Q: The target is a hemoglobin-like flavoprotein from Gammaproteobacteria.

Target sequence: MDIIKIFDASFARALAREIQGHGFFDAFYARFLAASPEVAEKFRHTDMHRQQAMLKKAFYHLVSLYASSHADHYLDQVAIRHGRHHLDIRPGLYDLWLETLLATLRDYDPECSDEVELAWRLVMAPGIVYMKFHYDRDDVVDHGEAPPAT

Starting minibinder sequence: LSLREEVREKRFSIIEEHKKEFVAAAEKVLKSGSPLTEEKLFGFLDEFESKSKKEMEEYDEEVRKAD

Backbone model:
Amino acid sequence: MDIIKIFDASFARALAREIQGHGFFDAFYARFLAASPEVAEKFRHTDMHRQQAMLKKAFYHLVSLYASSHADHYLDQVAIRHGRHHLDIRPGLYDLWLETLLATLRDYDPECSDEVELAWRLVMAPGIVYMKFHYDRDDVVDHGEAPPAT
Amino acid sequence: LSLREEVREKRFSIIEEHKKEFVAAAEKVLKSGSPLTEEKLFGFLDEFESKSKKEMEEYDEEVRKAD
């Protein structure tokens, strides 16, 4: 099993498909926003097209993180903004994000299988671990330790 | 390199180390002729998350003590 080859082939198939005029990322964004009023509220100050662009950019950075060992400055900045003392994106929302992504994939990849889904989970795992870790930990350096109470 | 940049780079390095181990474990199962079942893969994913979190927490504590 070559994980990145399976993922890349699946992603190319998903990107090539439109369903009722909607591409993969359009469908993913709409599904994710509909799945959680909490998500919709967290992004109420950013217009819909910008939110979609940010999610797409974050997705490509997560894929890049899996494929390379290089530190990712963009994901670090996103993690800080999503932390407890900023946007307060709870770690469970990354799980919802991933499950929504896979649900959208099942619609858009006609060859989606258990093996394909597992490859996507493997590719996303390093970035999700990084993001979850930073929820309570974004102030360990140069910001002092955050008080226990908000 | 600032301390903030050093911490960031170390956290990514810890994640990369454990990613390599977990990918290698999954590939080893495939090469043995055994199917990589969903159960085994989620087991590898859980171990990857747990080990990465633990090591990053230990590193953060070392930084805190040195600061």

A: Every structure and change in binding described here is a computed prediction rather than an experimental observation.

Q: The first candidate puts tyrosine in place of the binder's Arg11, asparagine in place of Glu16 and tryptophan in place of Met56. On the target, Arg11 touches Phe133 and His134, Glu16 touches Ser69, and Met56 touches Phe133. What happens?

A: Predicted binding is weaker, so the starting design remains the parent, the best design so far and the base for further mutations. No reliable bound structure emerges. Two bulky rings might crowd the target's Phe133, but no single mutation can be blamed.

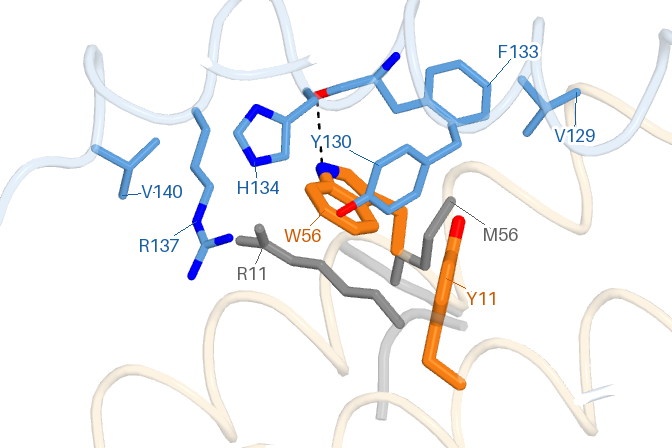
Tyrosine in place of Arg11 and tryptophan in place of Met56, with old side chains gray, new ones orange, and target residues, including Phe133 and His134, blue. Throughout, dashed lines are the polar contacts of just the one model drawn; the text goes by what most predictions agree on, which may be fewer bonds.

Q: What about isoleucine in place of Lys19, methionine in place of Phe42 and arginine in place of Glu49? Lys19 hydrogen-bonds to the backbone of the target's Tyr66, Phe42 rests on its Arg121, and Glu49 forms a salt bridge with its Lys132.

A: This candidate is predicted to bind more weakly, and its placement is uncertain. Isoleucine's side chain cannot make that hydrogen bond, and arginine could repel the target's Lys132, so either may contribute.

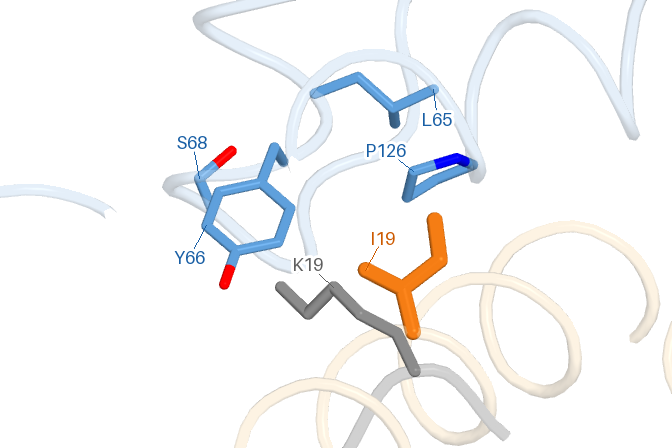
Isoleucine in place of Lys19, overlaid on the parent's pose, with target Tyr66 and Pro126.

Q: Next is arginine in place of Phe12, with aspartate in place of Glu16. Phe12 sits against the target's Leu65, Ala71 and Tyr130, and Glu16 against its Ser69.

A: Predicted binding weakens, with no dependable picture of the new contacts. Putting a charge into a largely nonpolar patch is a plausible cause, though the aspartate may also matter.

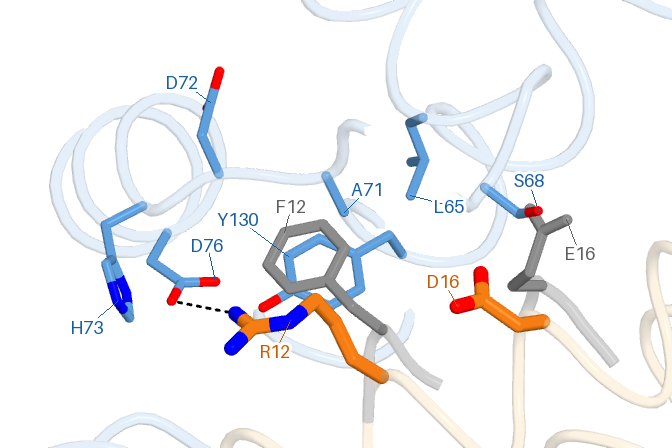
Arginine in place of Phe12 and aspartate in place of Glu16, with target Leu65, Ala71 and Tyr130.

Q: And alanine in place of Glu38, with glutamate in place of Asp60? Glu38 has no lasting contact, while Asp60 touches the target's Phe133 and Val140 and pairs with its Arg137.

A: The prediction is weaker binding. Glutamate keeps the charge and only adds length, and without a trustworthy bound structure the loss goes unexplained.

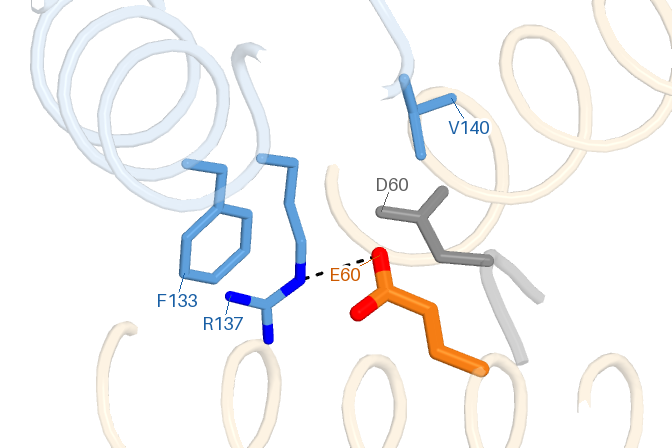
Glutamate in place of Asp60, with target Phe133, Arg137 and Val140.

Q: Suppose lysine goes in place of Leu30 and isoleucine in place of Met56. The old residues touch the target's Met1 and Phe133, respectively.

A: Binding is expected to be weaker, and how this candidate sits is unclear. Lysine adds charge at a nonpolar contact, and branched isoleucine may fit the ring less well than flexible methionine.

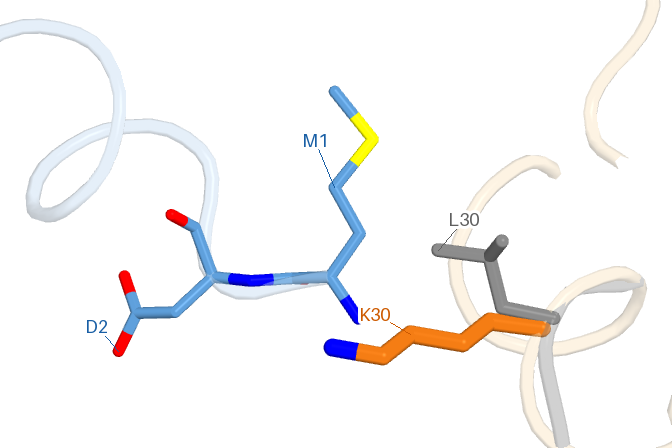
Lysine in place of Leu30, overlaid on the parent's pose, with target Met1 and Asp2.

Q: How about methionine in place of both Leu3 and Leu36, plus leucine in place of Met56? Leu3 meets the target's Val141, Leu36 in the binder's loop grazes its Leu118, and Met56 lies on its Phe133.

A: Modelled binding is weaker. All three positions stay hydrophobic, so shape may matter, but the complex is too uncertain to say where.

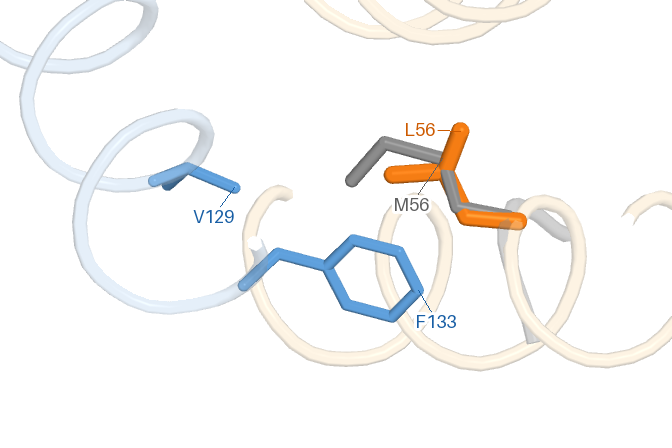
Leucine in place of Met56, with target Val129 and Phe133.

Q: What does leucine in place of Glu49 do alone? The glutamate lies against the target's Val129 and pairs with its Lys132.

A: It weakens predicted binding, so the parent is still the starting design. The new contacts cannot be read reliably, but losing the salt bridge is a likely cost, consistent with the earlier candidate carrying arginine here.

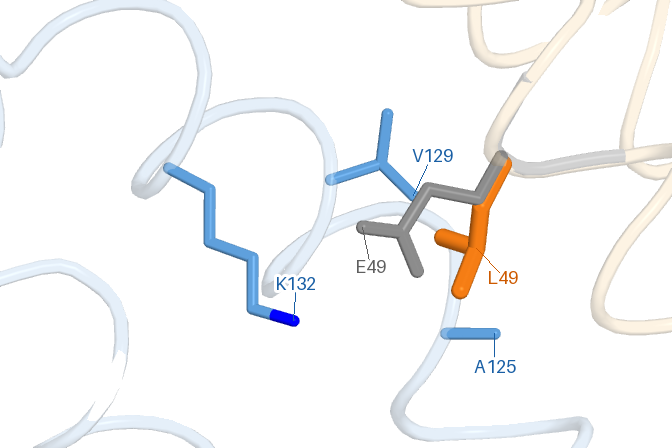
Leucine in place of Glu49, overlaid on the parent's pose, with target Val129 and Lys132.

Q: Now take methionine in place of Val7, isoleucine in place of Lys53 and glutamine in place of Asp67. Val7 touches the target's Val141, Lys53 touches its Phe133, and Asp67 has no regular partner.

A: Predicted binding is much stronger, and this candidate becomes the parent. Ile53, on the second helix, lies against the target's Phe133, while Met7 and Gln67 make no persistent contact. The binder's Arg4 gains a hydrogen bond to the backbone of target Val140, Arg11 gains a salt bridge with target Asp139, and Leu3 leaves target Val141. A nonpolar neighbor may suit Phe133 better than lysine does, but the three mutations cannot be credited separately.

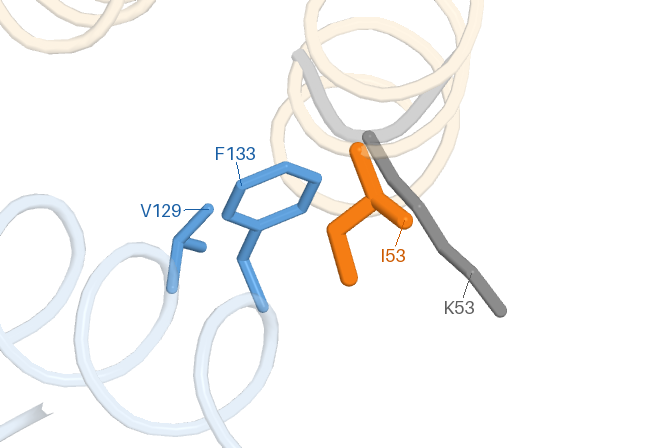
Isoleucine in place of Lys53, with target Val129 and Phe133.

Q: What about lysine in place of Arg11, glycine in place of Phe48 and valine in place of Glu49? Arg11 contacts the target's Phe133, His134 and Asp139, Phe48 covers its Ala125, Pro126 and Val129, and Glu49 meets its Val129 and Lys132.

A: Much weaker binding is predicted. Lys11 keeps the salt bridge to target Asp139 but lacks the hydrogen bond to His134. Gly48 loses the ring's contacts, and Val49 retains only target Val129. Contacts also shift around the binder's Arg4, Arg8, Glu9 and Phe12. Lost packing and polar bonds probably add up, and glycine may loosen the helix.

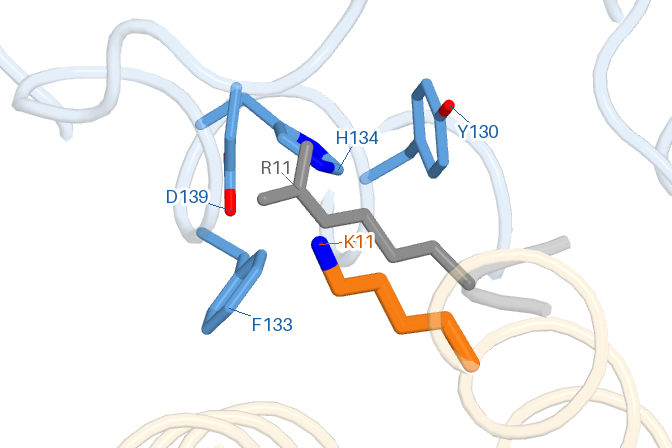
Lysine in place of Arg11, with target Phe133, His134 and Asp139.

Q: And isoleucine in place of Ala26, a first-helix residue with no consistent target contact?

A: That strengthens predicted binding and is carried forward. Ile26 reaches the target's Leu118, so the larger hydrophobic side chain probably fills space that alanine leaves open.

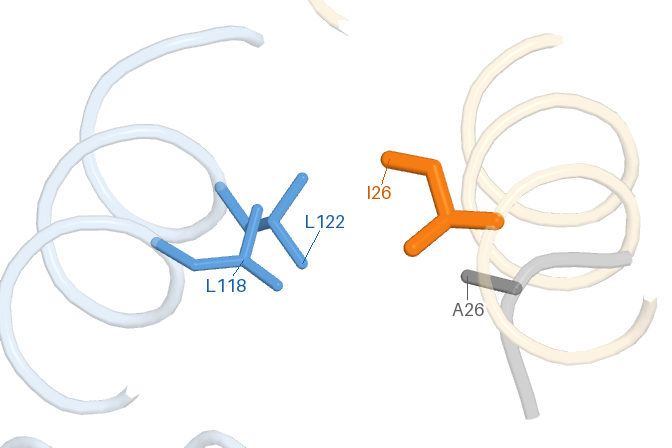
Isoleucine in place of Ala26, with target Leu118 and Leu122.

Q: How does methionine fare in place of Phe48, which covers the target's Ala125, Pro126 and Val129?

A: Predicted binding is weaker, so phenylalanine stays. Methionine touches the same residues, which suggests that a broad, rigid ring covers this patch better than a flexible chain.

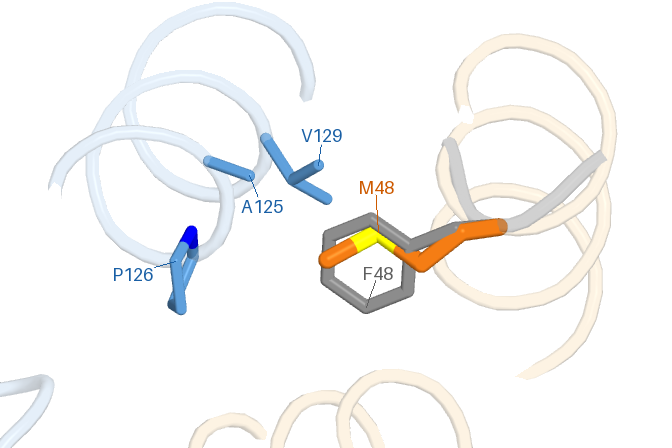
Methionine in place of Phe48, with target Ala125, Pro126 and Val129.

Q: Next come glycine in place of Glu16 and leucine in place of Phe22. In this parent, Glu16 hydrogen-bonds to the target's Ser69, and Phe22 rests on its Leu122.

A: The pair gives stronger predicted binding, and both mutations join the parent. Gly16 only brushes target Ser69, while Leu22 keeps target Leu122. The binder's Ile26 now reaches Leu122 too, and its Val23 moves from target Ile3 to Tyr66. The smaller leucine may let its neighbors settle closer, though glycine's share is unknown.

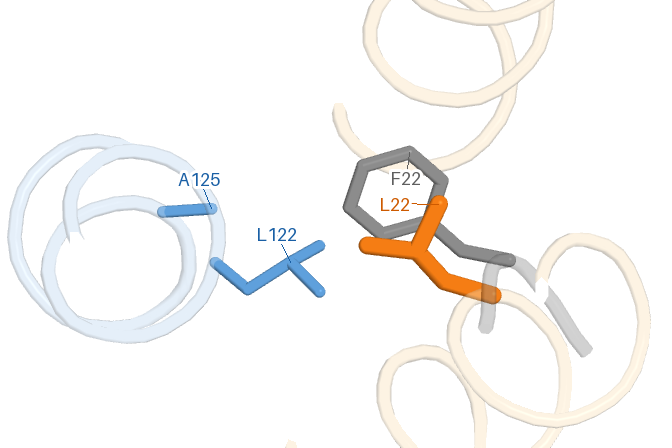
Leucine in place of Phe22, with target Leu122 and Ala125.

Q: What about leucine in place of Glu57, which touches the target's Phe133 and forms a salt bridge with its Arg137?

A: Predicted binding is about the same, and the parent is kept. Leucine holds the ring contact without the salt bridge, which may be dispensable because the binder's Asp60 also pairs with Arg137.

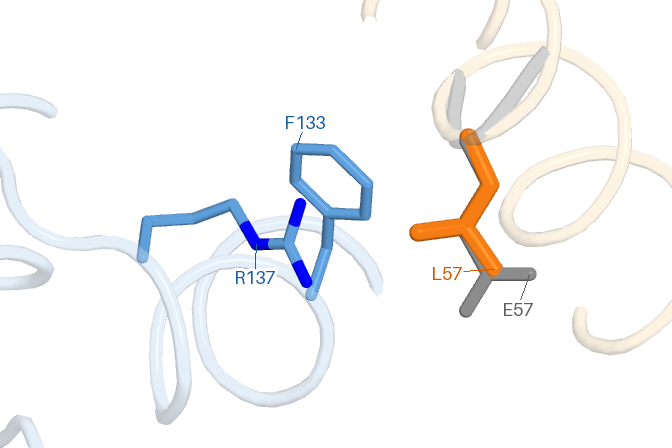
Leucine in place of Glu57, with target Phe133 and Arg137.

Q: Consider methionine in place of Arg8 and glutamate in place of Asp60. Arg8 hydrogen-bonds to the target's His73 and pairs with its Asp76, while Asp60 contacts its Phe133 and Arg137.

A: There is little change in predicted binding, so neither is adopted. Met8 lies against both of arginine's partners, and Glu60 keeps the salt bridge but leaves target Phe133. The binder's Arg11 switches from target Asp139 to Asp76 and hydrogen-bonds to target Tyr130, which may compensate.

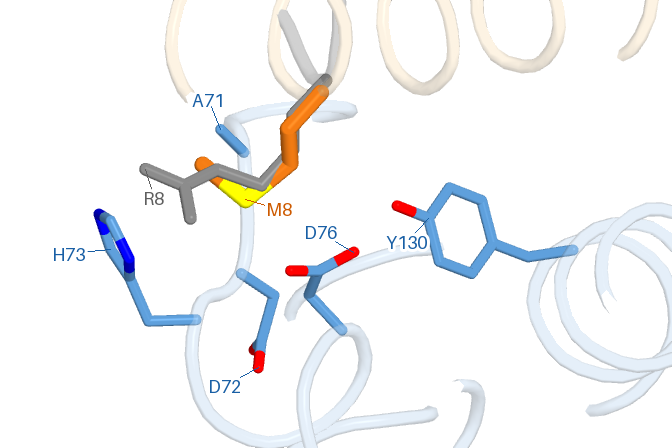
Methionine in place of Arg8, with target His73, Asp76 and Tyr130.

Q: And isoleucine in place of Glu9, which just skims the target's Ala71?

A: Predicted binding stays roughly level, leaving the parent as it is. Isoleucine makes the same faint contact, and the binder's Arg11 loses its bridge to target Asp139. Position 9 seems too peripheral to add useful packing.

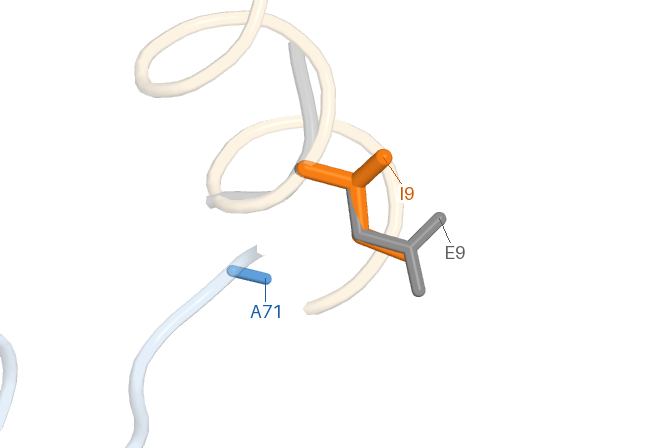
Isoleucine in place of Glu9, with target Ala71.

Q: What if methionine in place of Arg8 comes with glutamate in place of Ser13? Arg8 engages the target's His73 and Asp76, and Ser13 grazes its Ser69.

A: Binding is predicted to be similar, and the parent stands. Met8 again rests on both target residues, Glu13 stays marginal, and the binder's Arg11 lets go of target Asp139. Methionine's packing may substitute for arginine's polar bonds.

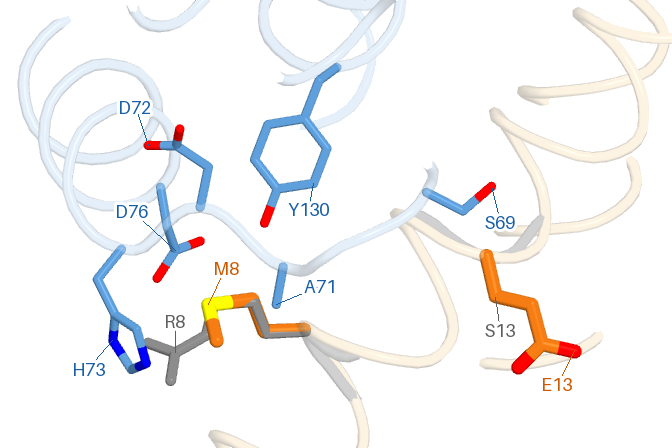
Methionine in place of Arg8 and glutamate in place of Ser13, with target Ser69, His73 and Asp76.

Q: How about arginine in place of Glu9 and isoleucine in place of Glu57? Glu9 skims the target's Ala71, and Glu57 contacts its Phe133 and Arg137.

A: Predicted binding is essentially unchanged, so these are not kept. Arg9 hardly reaches the target, and Ile57 keeps only the ring contact. The binder's Phe12 gains target His70, while its Arg11 loses the hydrogen bond to target His134. Both mutated positions appear tolerant.

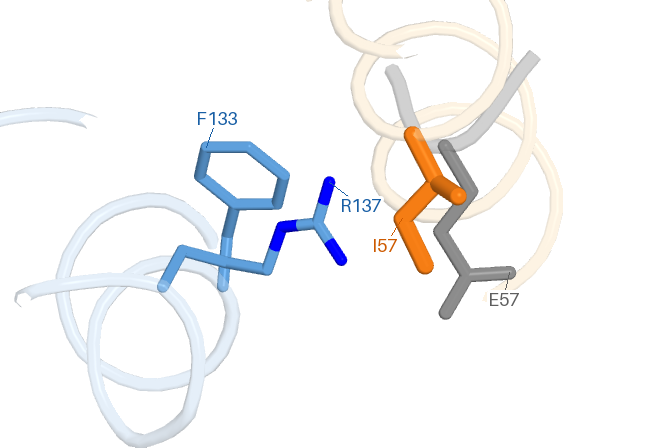
Isoleucine in place of Glu57, with target Phe133 and Arg137.

Q: Which design is best overall?

A: It carries Met7, Gly16, Leu22, Ile26, Ile53 and Gln67, and its predicted binding is much stronger than the starting design's, with a confidently modelled interface.

Final sequence: LSLREEMREKRFSIIGEHKKELVAAIEKVLKSGSPLTEEKLFGFLDEFESKSIKEMEEYDEEVRKAQ

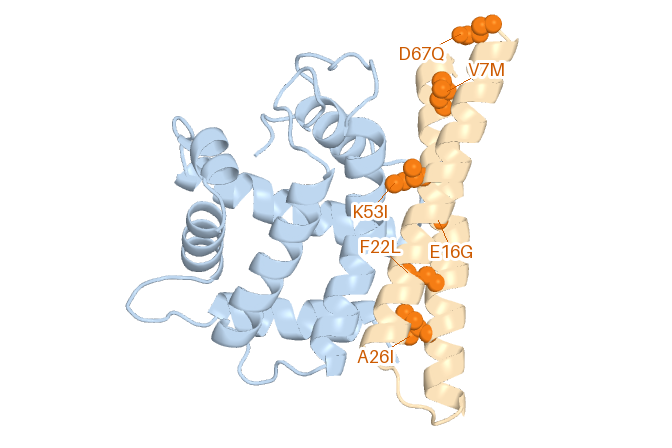
The final complex, with the target pale blue, the binder pale orange and side chains that differ from the start as orange spheres.

Q: What does this target want from a binder?

A: The predictions favor a hydrophobic face across both helices. The binder's Phe12 and Ile15 meet the area around target Tyr130, and position 48 prefers phenylalanine to methionine over target Ala125, Pro126 and Val129. Aliphatic side chains at 22, 26, 36 and 41 cover target Leu118 and Leu122, with Ile26 the only gain traced to a single mutation. Met56 lies on target Phe133. Ile53 arrives with the largest gain, although it is not among the final model's steady contacts.

Around that face, the predictions favor keeping an acid at 49 for target Lys132. The best design also retains Arg11 for target His134 and Asp139, Lys19 for the backbone of target Tyr66, and Asp60 for target Arg137, though none is tested alone. Binder positions 8, 9, 13 and 57 tolerate the mutations tried. The predictions argue against giving up the ring at 48 or the acid at 49 and, less certainly because other mutations come along, against putting a charge at 12 or replacing Met56.